Target, the 24 kDa subunit of NADH dehydrogenase (ubiquinone) from Spirochaetales, possibly one domain of it: MTIEACMGSSCHAKGAGRILELLKKAIKENGLENKVTLAGTLCLGRCGEPGANLKIGDEVITGITEANFAEFFDTRVKKVVG
Starting binder, an antibody Fv, heavy chain (VH) then light chain (VL): VH: EVQLQESGPSLVKPSQTLSLTCSVTGDSITSEYWSWIRKFPGNKLEYMGYIKSSGRTQYHPSLKSRISITRDTSKNQHYLQLSSVTTEDTATYYCANTFRGYWGEGTLVTVSA VL: DIVLTQSPATLSVTPGDSVSLSCRASQSVFMFLHWYQQKSHESPRLLIKYADDLASGIPSRFSGSGSGTDFTLSINSVETEDFGMYFCQQLFDSRYTFGGGTKLEIK

Modelled complex:
């Protein structure tokens, strides 16, 4: 699984940094380092919600925040690759 | 364990097309960013480009007119073609996934008349 | 293009010394920076993932730090097997650029 984090110059970039740290920590804590790849990307014009915008395969997932991160990681990452 | 191995000619004449094969063994077939990197004399590394599992490619802009990366998922192989080579293309060529640290052994390709 | 500048170009040390290698990016790559070691006649070996994560099988004397534009690879008590080339690579933009490298050599 490859997760591409949108790090554009919008206000989402500030929230994206915190979500990246949570992703990195969660991947390591769950032993998924050999199954999940983190990559950066520039996402122009994808502004509408607070939080991070991620791409998993061809799907773009928006509005990821600290509040919903655990549910996102469990349902979209851990249960899919784990 | 994941293993990558380059194969192809070690000598290519100027103006010809350099063609290399990367054979992958192990359970890394679900990895993305199937890539080619070359190391020039003087220890300079250049990321040439990649192909994703979807078939999408991205190439270094300086190579875009001459490079093609393709794959055959049934053979678990991906391929480099570099056209119109010159002596400046002399390098050690690696297939790799640099996100996960998977590298082939490298193959020296010399471009000489 | 994102340019990665590694310094020093060459670092001469005695086994047992502790050292730090620098990688500076021309623009922020956030945490998307890997460190590689390449010894003579070998393929590159991943040391550090995403600025500060020690890769599997890498000795704990290696560590990484930094984010954004300034990154450091540290080796506590250099061993004879550590001599060779060290490269940083950015994985933020699709060029996935390498630095020019630092040669770690015996004094």
């Amino acid at each position: 699984m490859t997760i591409e984090a949108c790090m554009g110059s919008s206000c989402h970039a500030k929230g994206a940094g915190r979500i990246l740290e949570l992703l990195k920590k969660a991947i390591k804590e769950n032993g998924l380092e050999n199954k999940v790849t983190l990559a950066g990307t520039l996402c122009l014009g994808r502004c509408g919600e607070p939080g991070a915008n991620l791409k998993i395969g061809d799907e773009v997932i928006t509005g990821i925040t600290e509040a919903n991160f655990a549910e996102f990681f469990d349902t979209r990452v851990k249960k899919v690759v784990g | 364990e994941v293993q990558l191995q380059e194969s192809g000619p070690s000598l290519v004449k100027p103006s010809q097309t350099l063609s290399l094969t990367c054979s992958v063994t192990g359970d890394s077939i679900t990895s993305e960013y199937w890539s080619w990197i070359r190391k020039f004399p003087g220890n300079k590394l250049e990321y040439m480009g990649y192909i994703k599992s979807s078939g999408r490619t991205q190439y270094h802009p300086s190579l875009k007119s001459r490079i093609s990366i393709t794959r055959d998922t049934s053979k678990n192989q991906h391929y480099l073609q570099l056209s119109s080579v010159t002596t400046e293309d002399t390098a050690t060529y690696y297939c790799a996934n640099t996100f996960r640290g998977y590298w082939g052994e490298g193959t020296l390709v010399t471009v000489s008349a | 293009d994102i340019v990665l500048t590694q310094s020093p170009a060459t670092l001469s040390v005695t086994p047992g010394d502790s050292v730090s290698l620098s990688c500076r990016a021309s623009q922020s790559v956030f945490m998307f920076l890997h460190w590689y070691q390449q010894k003579s006649h070998e393929s590159p070996r991943l040391l550090i993932k995403y600025a500060d994560d020690l890769a599997s099988g890498i000795p704990s004397r290696f560590s990484g730090s930094g984010s954004g534009t300034d990154f450091t690879l540290s080796i506590n008590s250099v061993e004879t097997e550590d001599f060779g080339m060290y490269f940083c690579q950015q994985l933020f933009d699709s060029r996935y650029t390498f630095g020019g490298g630092t040669k770690l050599e015996i004094k």

Residues are numbered sequentially along each chain shown. The structures are modelled, and every effect on binding given here comes from a computed score of the interface, not from an experiment.

The site combines two target strands, around Met1 to Ala5 and Val36 to Thr41, with a helix carrying Leu20, Lys24 and Lys28, and nearby loops. In the starting model, heavy-chain Tyr33 and Lys52 face the target's Thr2 and Glu4, while heavy-chain Phe99 and Arg100 reach Asn34 to Ala39. The light chain covers the rest: Phe30, Phe32 and Phe92 lie on nonpolar surface, and Asp52 pairs with Lys24. The starting binder is the first working design, and each mutant below is compared with the working design of its moment.

Is this binder predicted to be improved by light-chain L91N with S94G? It appears so, and the mutant becomes the working design. Both positions are in CDR-L3. Leu91 makes only marginal contact with the target's Gly40. Asn91 hydrogen-bonds through its side chain to the backbone of Leu38, bonds backbone to backbone with Gly40, and rests against Ala39. Gly94 gains only a slight contact with Gly40. A likely reason is that asparagine's polar side chain can satisfy exposed strand backbone, which leucine's cannot.

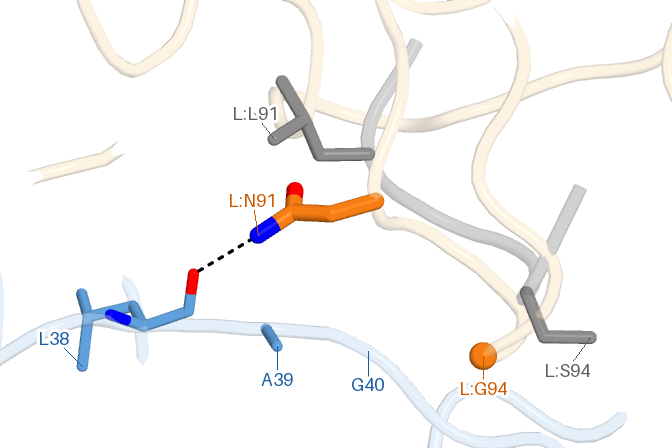
Light-chain L91N and S94G near target Leu38, Ala39 and Gly40, with the old side chains gray, the new ones orange and the target's residues blue. These views use one predicted model apiece and draw its polar contacts as dashes; the description keeps to bonds found in a majority of the models.

Does the light-chain M31I, N91Y mutant weaken or strengthen the modelled association with the target? It weakens it greatly, so the working design stays. In CDR-L1, Ile31 keeps Met31's contact with the target's Leu20 and adds Lys24. In CDR-L3, Tyr91 keeps Ala39 and the backbone bond to Gly40 but loses the side-chain bond to Leu38. That loss may contribute, since tyrosine is much bulkier than asparagine, but the two mutations are not separated.

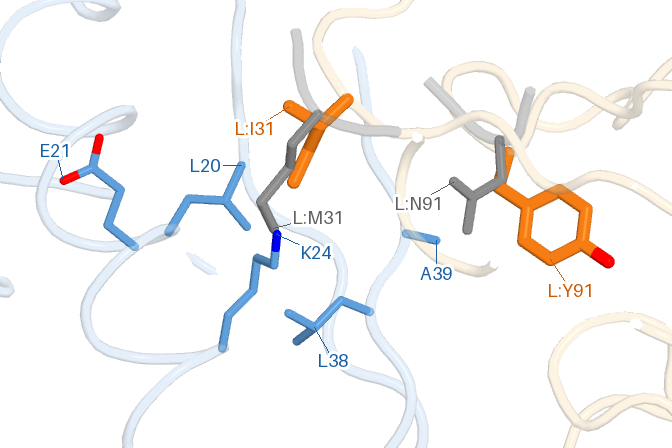
Light-chain N91Y and M31I near target Leu20, Lys24, Leu38 and Ala39.

Do heavy-chain S54R and R100Y, with light-chain F30I, reduce the binder's predicted affinity? Yes, they reduce it, and the mutant is set aside. In CDR-H2, Arg54 gains a salt bridge with the target's Asp58. In CDR-H3, Arg100 gives up its contacts with Asn34, and Tyr100 bonds to the backbone of Met1 and touches Thr37 instead. In CDR-L1, Phe30 leaves Met7, Gly17 and Leu20, while Ile30 meets only His12. The new charge pair evidently does not make up for the rest, perhaps because two established contact patches are lost together.

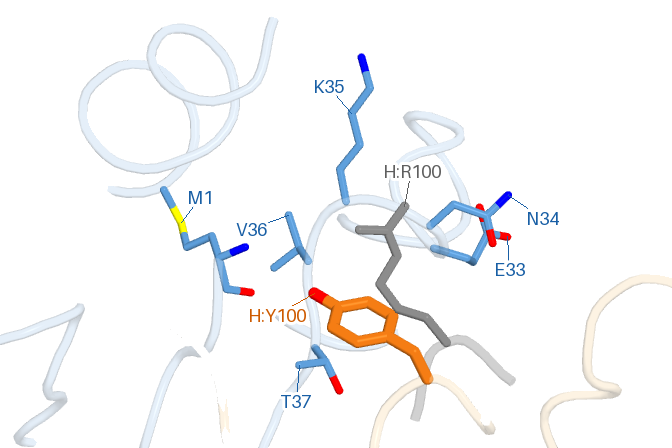
Heavy-chain R100Y near target Met1, Asn34, Lys35 and Thr37.

Is the working design predicted to be improved by heavy-chain Y33W with light-chain F30L and Y50H? It appears not; binding worsens, and the design is unchanged. In CDR-H1, Trp33 still lies on Thr2 and Glu4 but loses Tyr33's hydrogen bond to Glu4. Leu30 keeps only Met7 of Phe30's contacts. In CDR-L2, His50 retains Tyr50's bonds and adds Thr37. Nearby, light-chain Asp53 loses its salt bridge with Lys24, and that missing charge pair may be part of the cost.

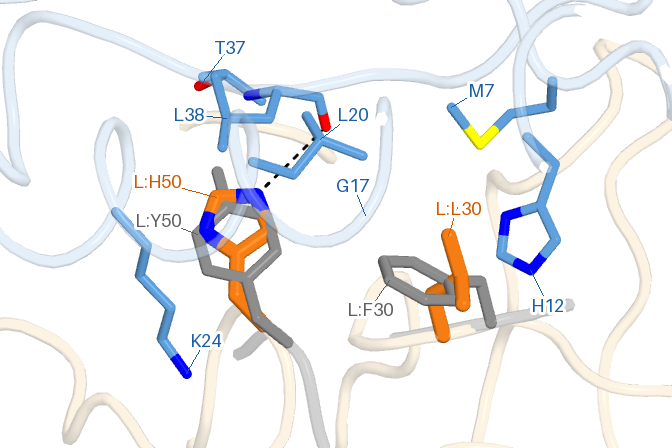
Light-chain Y50H and F30L near target Met7, Leu20, Lys24, Thr37 and Leu38.

Does the heavy-chain T98V, light-chain N91L mutant weaken or strengthen the modelled association? It weakens it, and the working design stands. Position 98, in CDR-H3, has no lasting target contact before or after. Position 91 changes much more: Asn91's bonds to Leu38 and Gly40 and its contact with Ala39 all go, and Leu91 merely grazes Gly40. The probable reason is that leucine's side chain cannot hydrogen-bond, though Val98 is not strictly excluded.

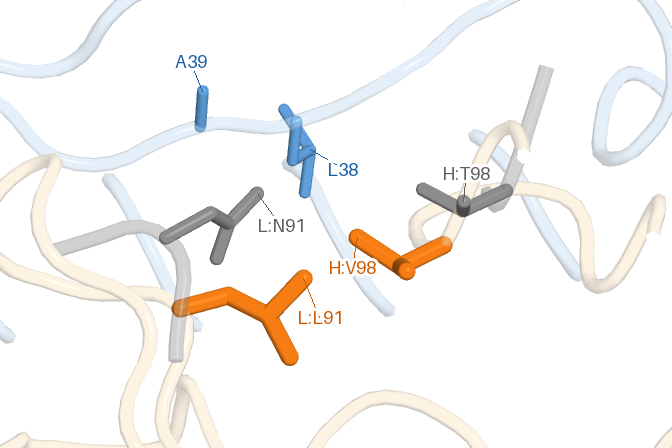
Light-chain N91L and heavy-chain T98V near target Leu38 and Ala39.

Do heavy-chain E32L and Y33F, with light-chain D93N, reduce the predicted affinity? Yes, by a large margin, so nothing is carried forward. In CDR-H1, Glu32 sits at the fringe of Met1 and Lys35, and Leu32 has no steady contact. Phe33 loses Tyr33's contacts with Thr2 and Glu4, and heavy-chain Lys52 loses its salt bridge with Glu4. In CDR-L3, Asn93 actually gains bonds to Gly40 and Leu42. One possible factor is the loss of an acidic side chain near Lys35, but three mutations share the result.

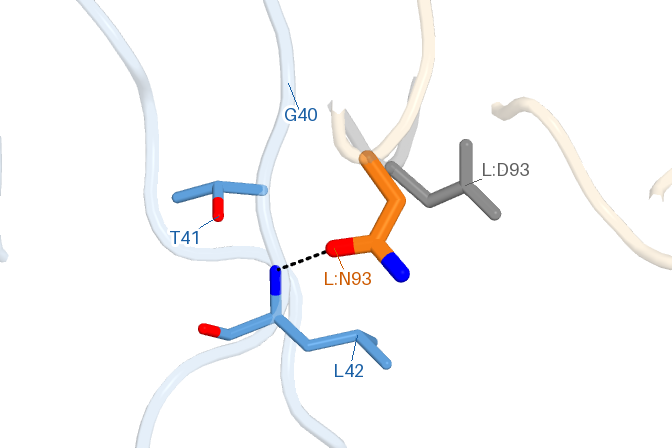
Light-chain D93N near target Gly40, Thr41 and Leu42.

Is the binder predicted to be improved by heavy-chain E32D and F99L with light-chain M31E? It appears so, and this mutant becomes the new working design. Asp32 hydrogen-bonds through its side chain to Thr2 and to the backbone of Met1 and Thr2, where Glu32 had only slight contact. In CDR-H3, Leu99 keeps Phe99's contact with Thr37. In CDR-L1, Glu31 stays against Leu20, as Met31 did, and adds a salt bridge with Lys24. Opposite charges attract, so that pair plausibly helps, as may the Asp32 bonds; their shares are unknown.

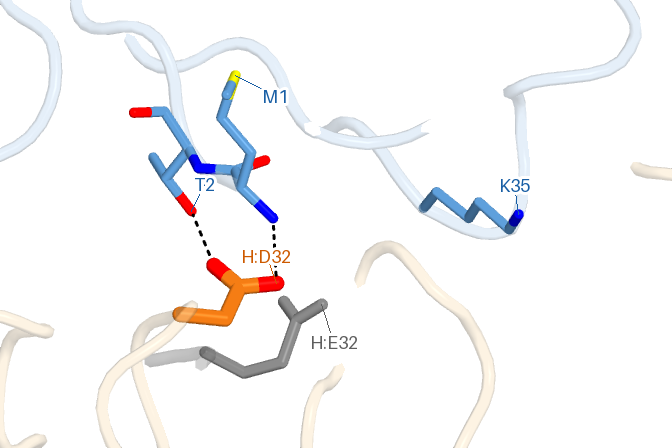
Heavy-chain E32D near target Met1, Thr2 and Lys35.

Does the light-chain F32L, K49Y mutant weaken or strengthen the modelled association? It weakens it, and the working design remains. In CDR-L1, Phe32 spans Met7, Leu20, Leu38, Ala39 and Gly40; Leu32 loses Met7 and Gly40. In the framework, Lys49 bonds to the backbone of Glu33, while Tyr49 scarcely meets that residue. Leucine's smaller side chain probably covers less of the nonpolar surface, though the change at 49 may also matter.

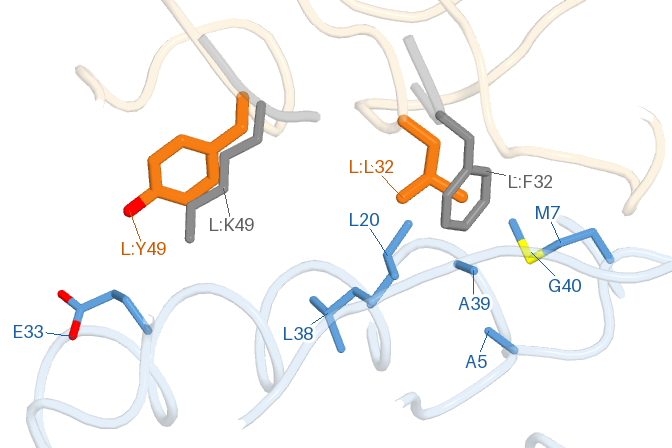
Light-chain F32L and K49Y near target Met7, Leu20, Glu33, Leu38 and Gly40.

Do heavy-chain D32F and light-chain Y96F reduce the predicted affinity? Yes, they reduce it, and the mutant goes no further. Phe32 touches Met1, Lys35 and Thr37 but has none of Asp32's hydrogen bonds to Met1 and Thr2. Position 96, in CDR-L3, has little contact with the target in either form. The likeliest reason is that phenylalanine offers bulk where aspartate offered a charged, hydrogen-bonding group.

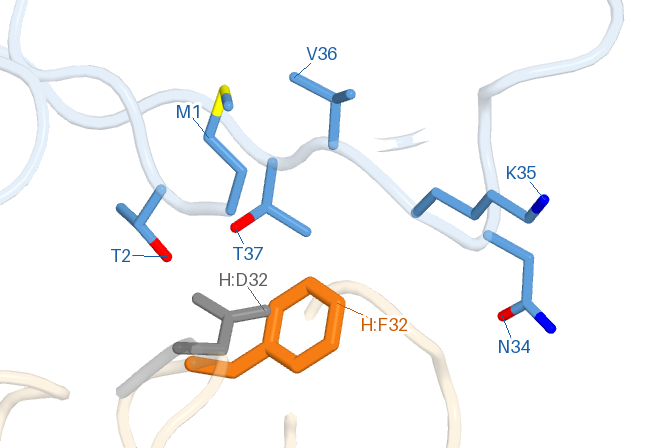
Heavy-chain D32F near target Met1, Thr2, Lys35 and Thr37.

Is the working design predicted to be improved by heavy-chain Y33S and Y102L? It appears not; nothing much changes, and the design is kept as it was. Ser33 makes only light contact with Thr2, so Tyr33's contact and hydrogen bond with Glu4 are gone, as is the salt bridge from Lys52 to Glu4. In CDR-H3, Leu102 drops a marginal contact with Asn34. This hints that the Tyr33 contacts add little to the predicted total.

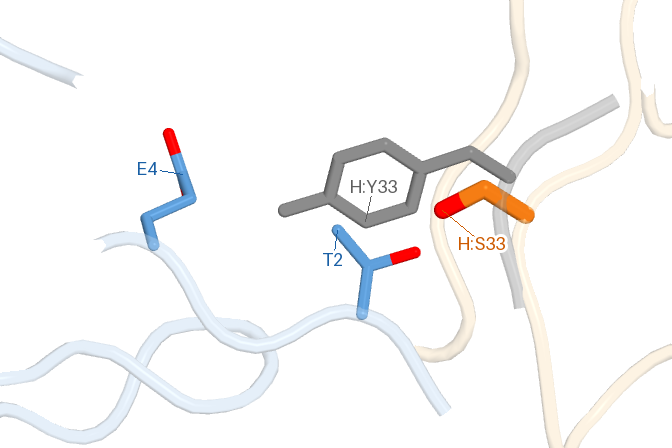
Heavy-chain Y33S near target Thr2 and Glu4.

Does the light-chain F30L, Y50T mutant weaken or strengthen the modelled association? It weakens it, leaving the working design in place. Leu30 keeps Met7 and adds His12. Thr50 still meets Lys24 but loses both Tyr50's contact with Leu38 and its side-chain bond to that residue's backbone. Threonine is probably too small to replace tyrosine there, although the mutation at 30 may share the blame.

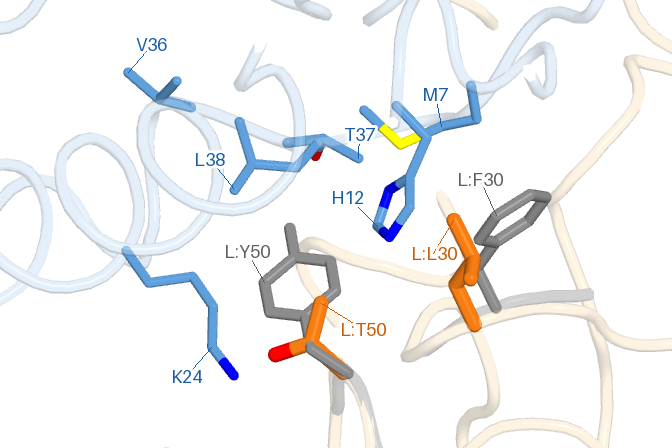
Light-chain Y50T and F30L near target Met7, His12, Lys24 and Leu38.

Do heavy-chain N97I and light-chain F32Y reduce the predicted affinity? Yes, they reduce it, and neither is adopted. Ile97, in CDR-H3, loses only a marginal contact with Thr37. Tyr32 touches the same five target residues as Phe32, so the contacts do not really explain the drop. Tyrosine's added hydroxyl may suit this largely nonpolar surface less well.

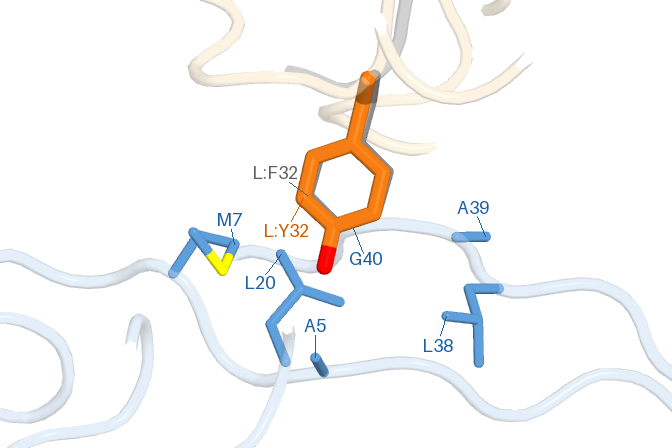
Light-chain F32Y near target Met7, Leu20, Leu38, Ala39 and Gly40.

Is the binder predicted to be improved by light-chain F30G, E31F and N91L? It appears not; binding worsens greatly, and the working design holds. Gly30 loses Met7. Phe31 spreads over Leu20, Glu21, Lys24 and Leu38 but ends Glu31's salt bridge with Lys24. Leu91 keeps the backbone bond to Gly40 yet loses Leu38 and Ala39. More nonpolar contact at 31 does not rescue the set, perhaps because a charge pair and a hydrogen bond vanish together.

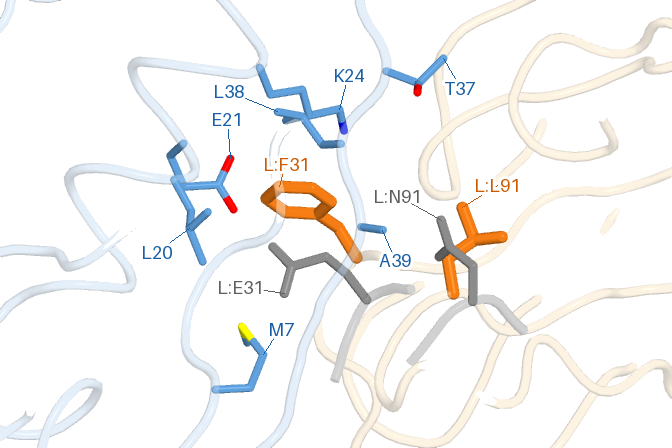
Light-chain E31F and N91L near target Leu20, Lys24, Leu38 and Ala39.

Does the mutant with heavy-chain I29V and Y33M and light-chain A55E weaken or strengthen the modelled association? It does neither to any clear degree, and the working design is retained. Positions 29 and 55 have no steady target contact in either form. Met33 only brushes Thr2, without Tyr33's hydrogen bond to Glu4. Again the lost contacts seem to matter little, perhaps because Tyr33 contributes weakly.

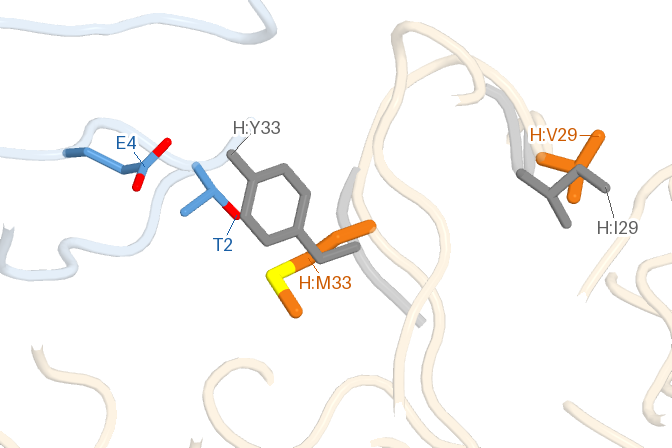
Heavy-chain Y33M and I29V near target Thr2 and Glu4.

Do heavy-chain L99F and R100N, with light-chain N91L, reduce the predicted affinity? Yes, they reduce it, so the working design continues. Phe99 keeps Thr37 and gains Thr2. Asn100 still bonds to the backbone of Asn34 but no longer lies against Asn34 and Lys35, as Arg100 does. Leu91 holds Ala39 and Gly40 without the side-chain bond to Leu38. That missing bond is a plausible contributor, not a proven one.

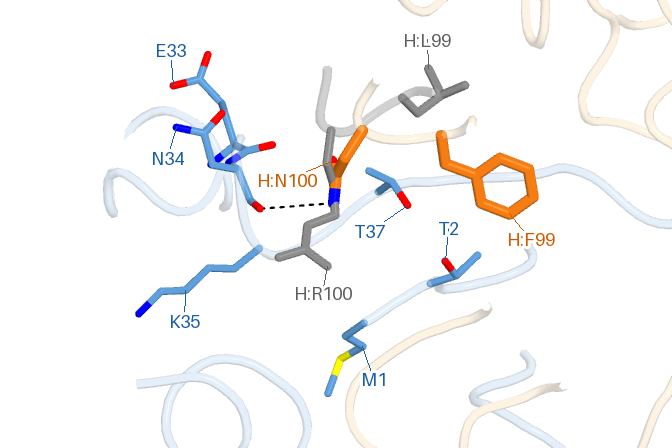
Heavy-chain R100N and L99F near target Thr2, Asn34, Lys35 and Thr37.

Is the working design predicted to be improved by light-chain F92L and D93R? It appears not; the result is about the same, and nothing is carried forward. Leu92 keeps Phe92's contacts with Met7, Gly40 and Leu42, exchanging its contact with Thr41 for a backbone bond. Arg93 stays against Leu42 but loses Asp93's backbone bond to Gly40. Leucine is also nonpolar, which may be why position 92 tolerates it.

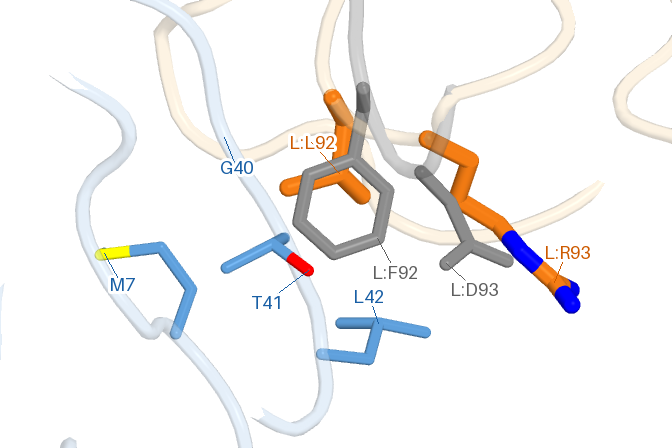
Light-chain F92L and D93R near target Met7, Gly40, Thr41 and Leu42.

Does the heavy-chain D32Y, light-chain F92Y mutant weaken or strengthen the modelled association? It weakens it, and the working design stays. Tyr32 rests on Lys35 and has none of Asp32's bonds to Met1 and Thr2. Tyr92 gains a side-chain bond to the backbone of Met7 but loses its contact with Gly40. The loss of aspartate's charge and hydrogen bonds is a likely factor, though not an isolated one.

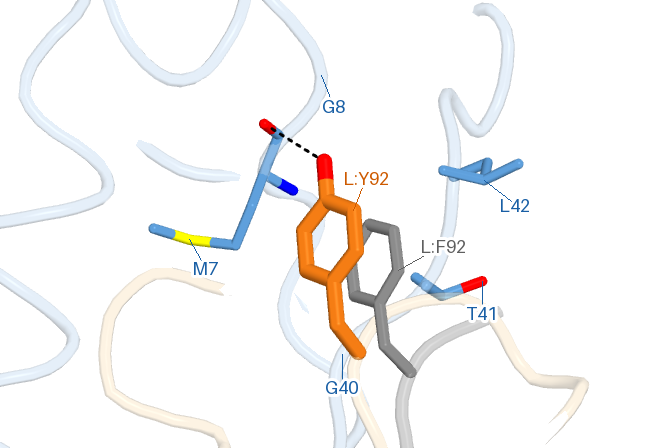
Light-chain F92Y near target Met7, Gly40, Thr41 and Leu42.

Do heavy-chain I29V and Y33H reduce the predicted affinity? No, they leave it about as it is, and the working design is not replaced. Val29, like Ile29, has no steady target contact. His33 stays on Thr2 but loses Glu4, and Lys52 loses its salt bridge with Glu4. The likely reading is that this corner adds little to the computed binding.

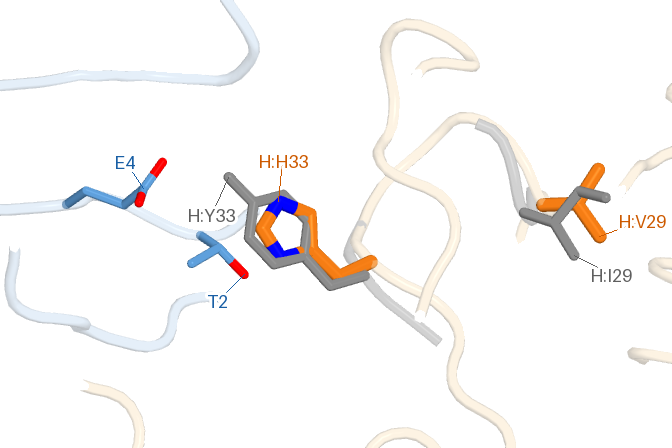
Heavy-chain Y33H and I29V near target Thr2 and Glu4.

The best design overall is therefore the one built from the two mutants carried forward, with heavy-chain E32D and F99L and light-chain M31E, L91N and S94G. It is predicted to bind far better than the starting binder, and its modelled interface is confident.

Final binder, heavy chain then light chain: VH: EVQLQESGPSLVKPSQTLSLTCSVTGDSITSDYWSWIRKFPGNKLEYMGYIKSSGRTQYHPSLKSRISITRDTSKNQHYLQLSSVTTEDTATYYCANTLRGYWGEGTLVTVSA VL: DIVLTQSPATLSVTPGDSVSLSCRASQSVFEFLHWYQQKSHESPRLLIKYADDLASGIPSRFSGSGSGTDFTLSINSVETEDFGMYFCQQNFDGRYTFGGGTKLEIK

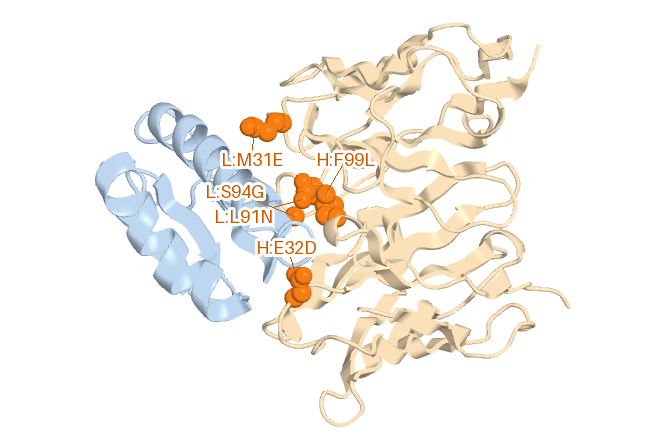
The whole final complex, with the target pale blue, the binder pale orange and the side chains that differ from the start shown as orange spheres.

What does this target want from a binder? The predictions favor asparagine at light-chain 91, bonded to the backbone of Leu38; every mutant replacing it with leucine or tyrosine scores worse, always alongside other mutations. They favor a short acid at heavy-chain 32, near Met1 and Thr2, where phenylalanine and tyrosine both appear in weaker mutants. An acid at light-chain 31 suits Lys24, while isoleucine and phenylalanine there belong to much weaker combinations.

Nonpolar surface around Met7, Leu20 and Leu38 to Leu42 favors phenylalanine at light-chain 30 and 32, and either phenylalanine or leucine at 92. Tyrosine at light-chain 50 and arginine at heavy-chain 100 also look worth keeping, although their replacements were never tested alone. Heavy-chain 33 is freer: serine, methionine and histidine all leave the prediction about the same.

What is best avoided, then, is trading a side chain that bonds to the strand backbone for a greasy one, removing the acids that face Met1, Thr2 and Lys24, or shrinking the aromatic side chains on the nonpolar patch. A new contact, even a salt bridge, does not guarantee a better prediction when established ones are lost.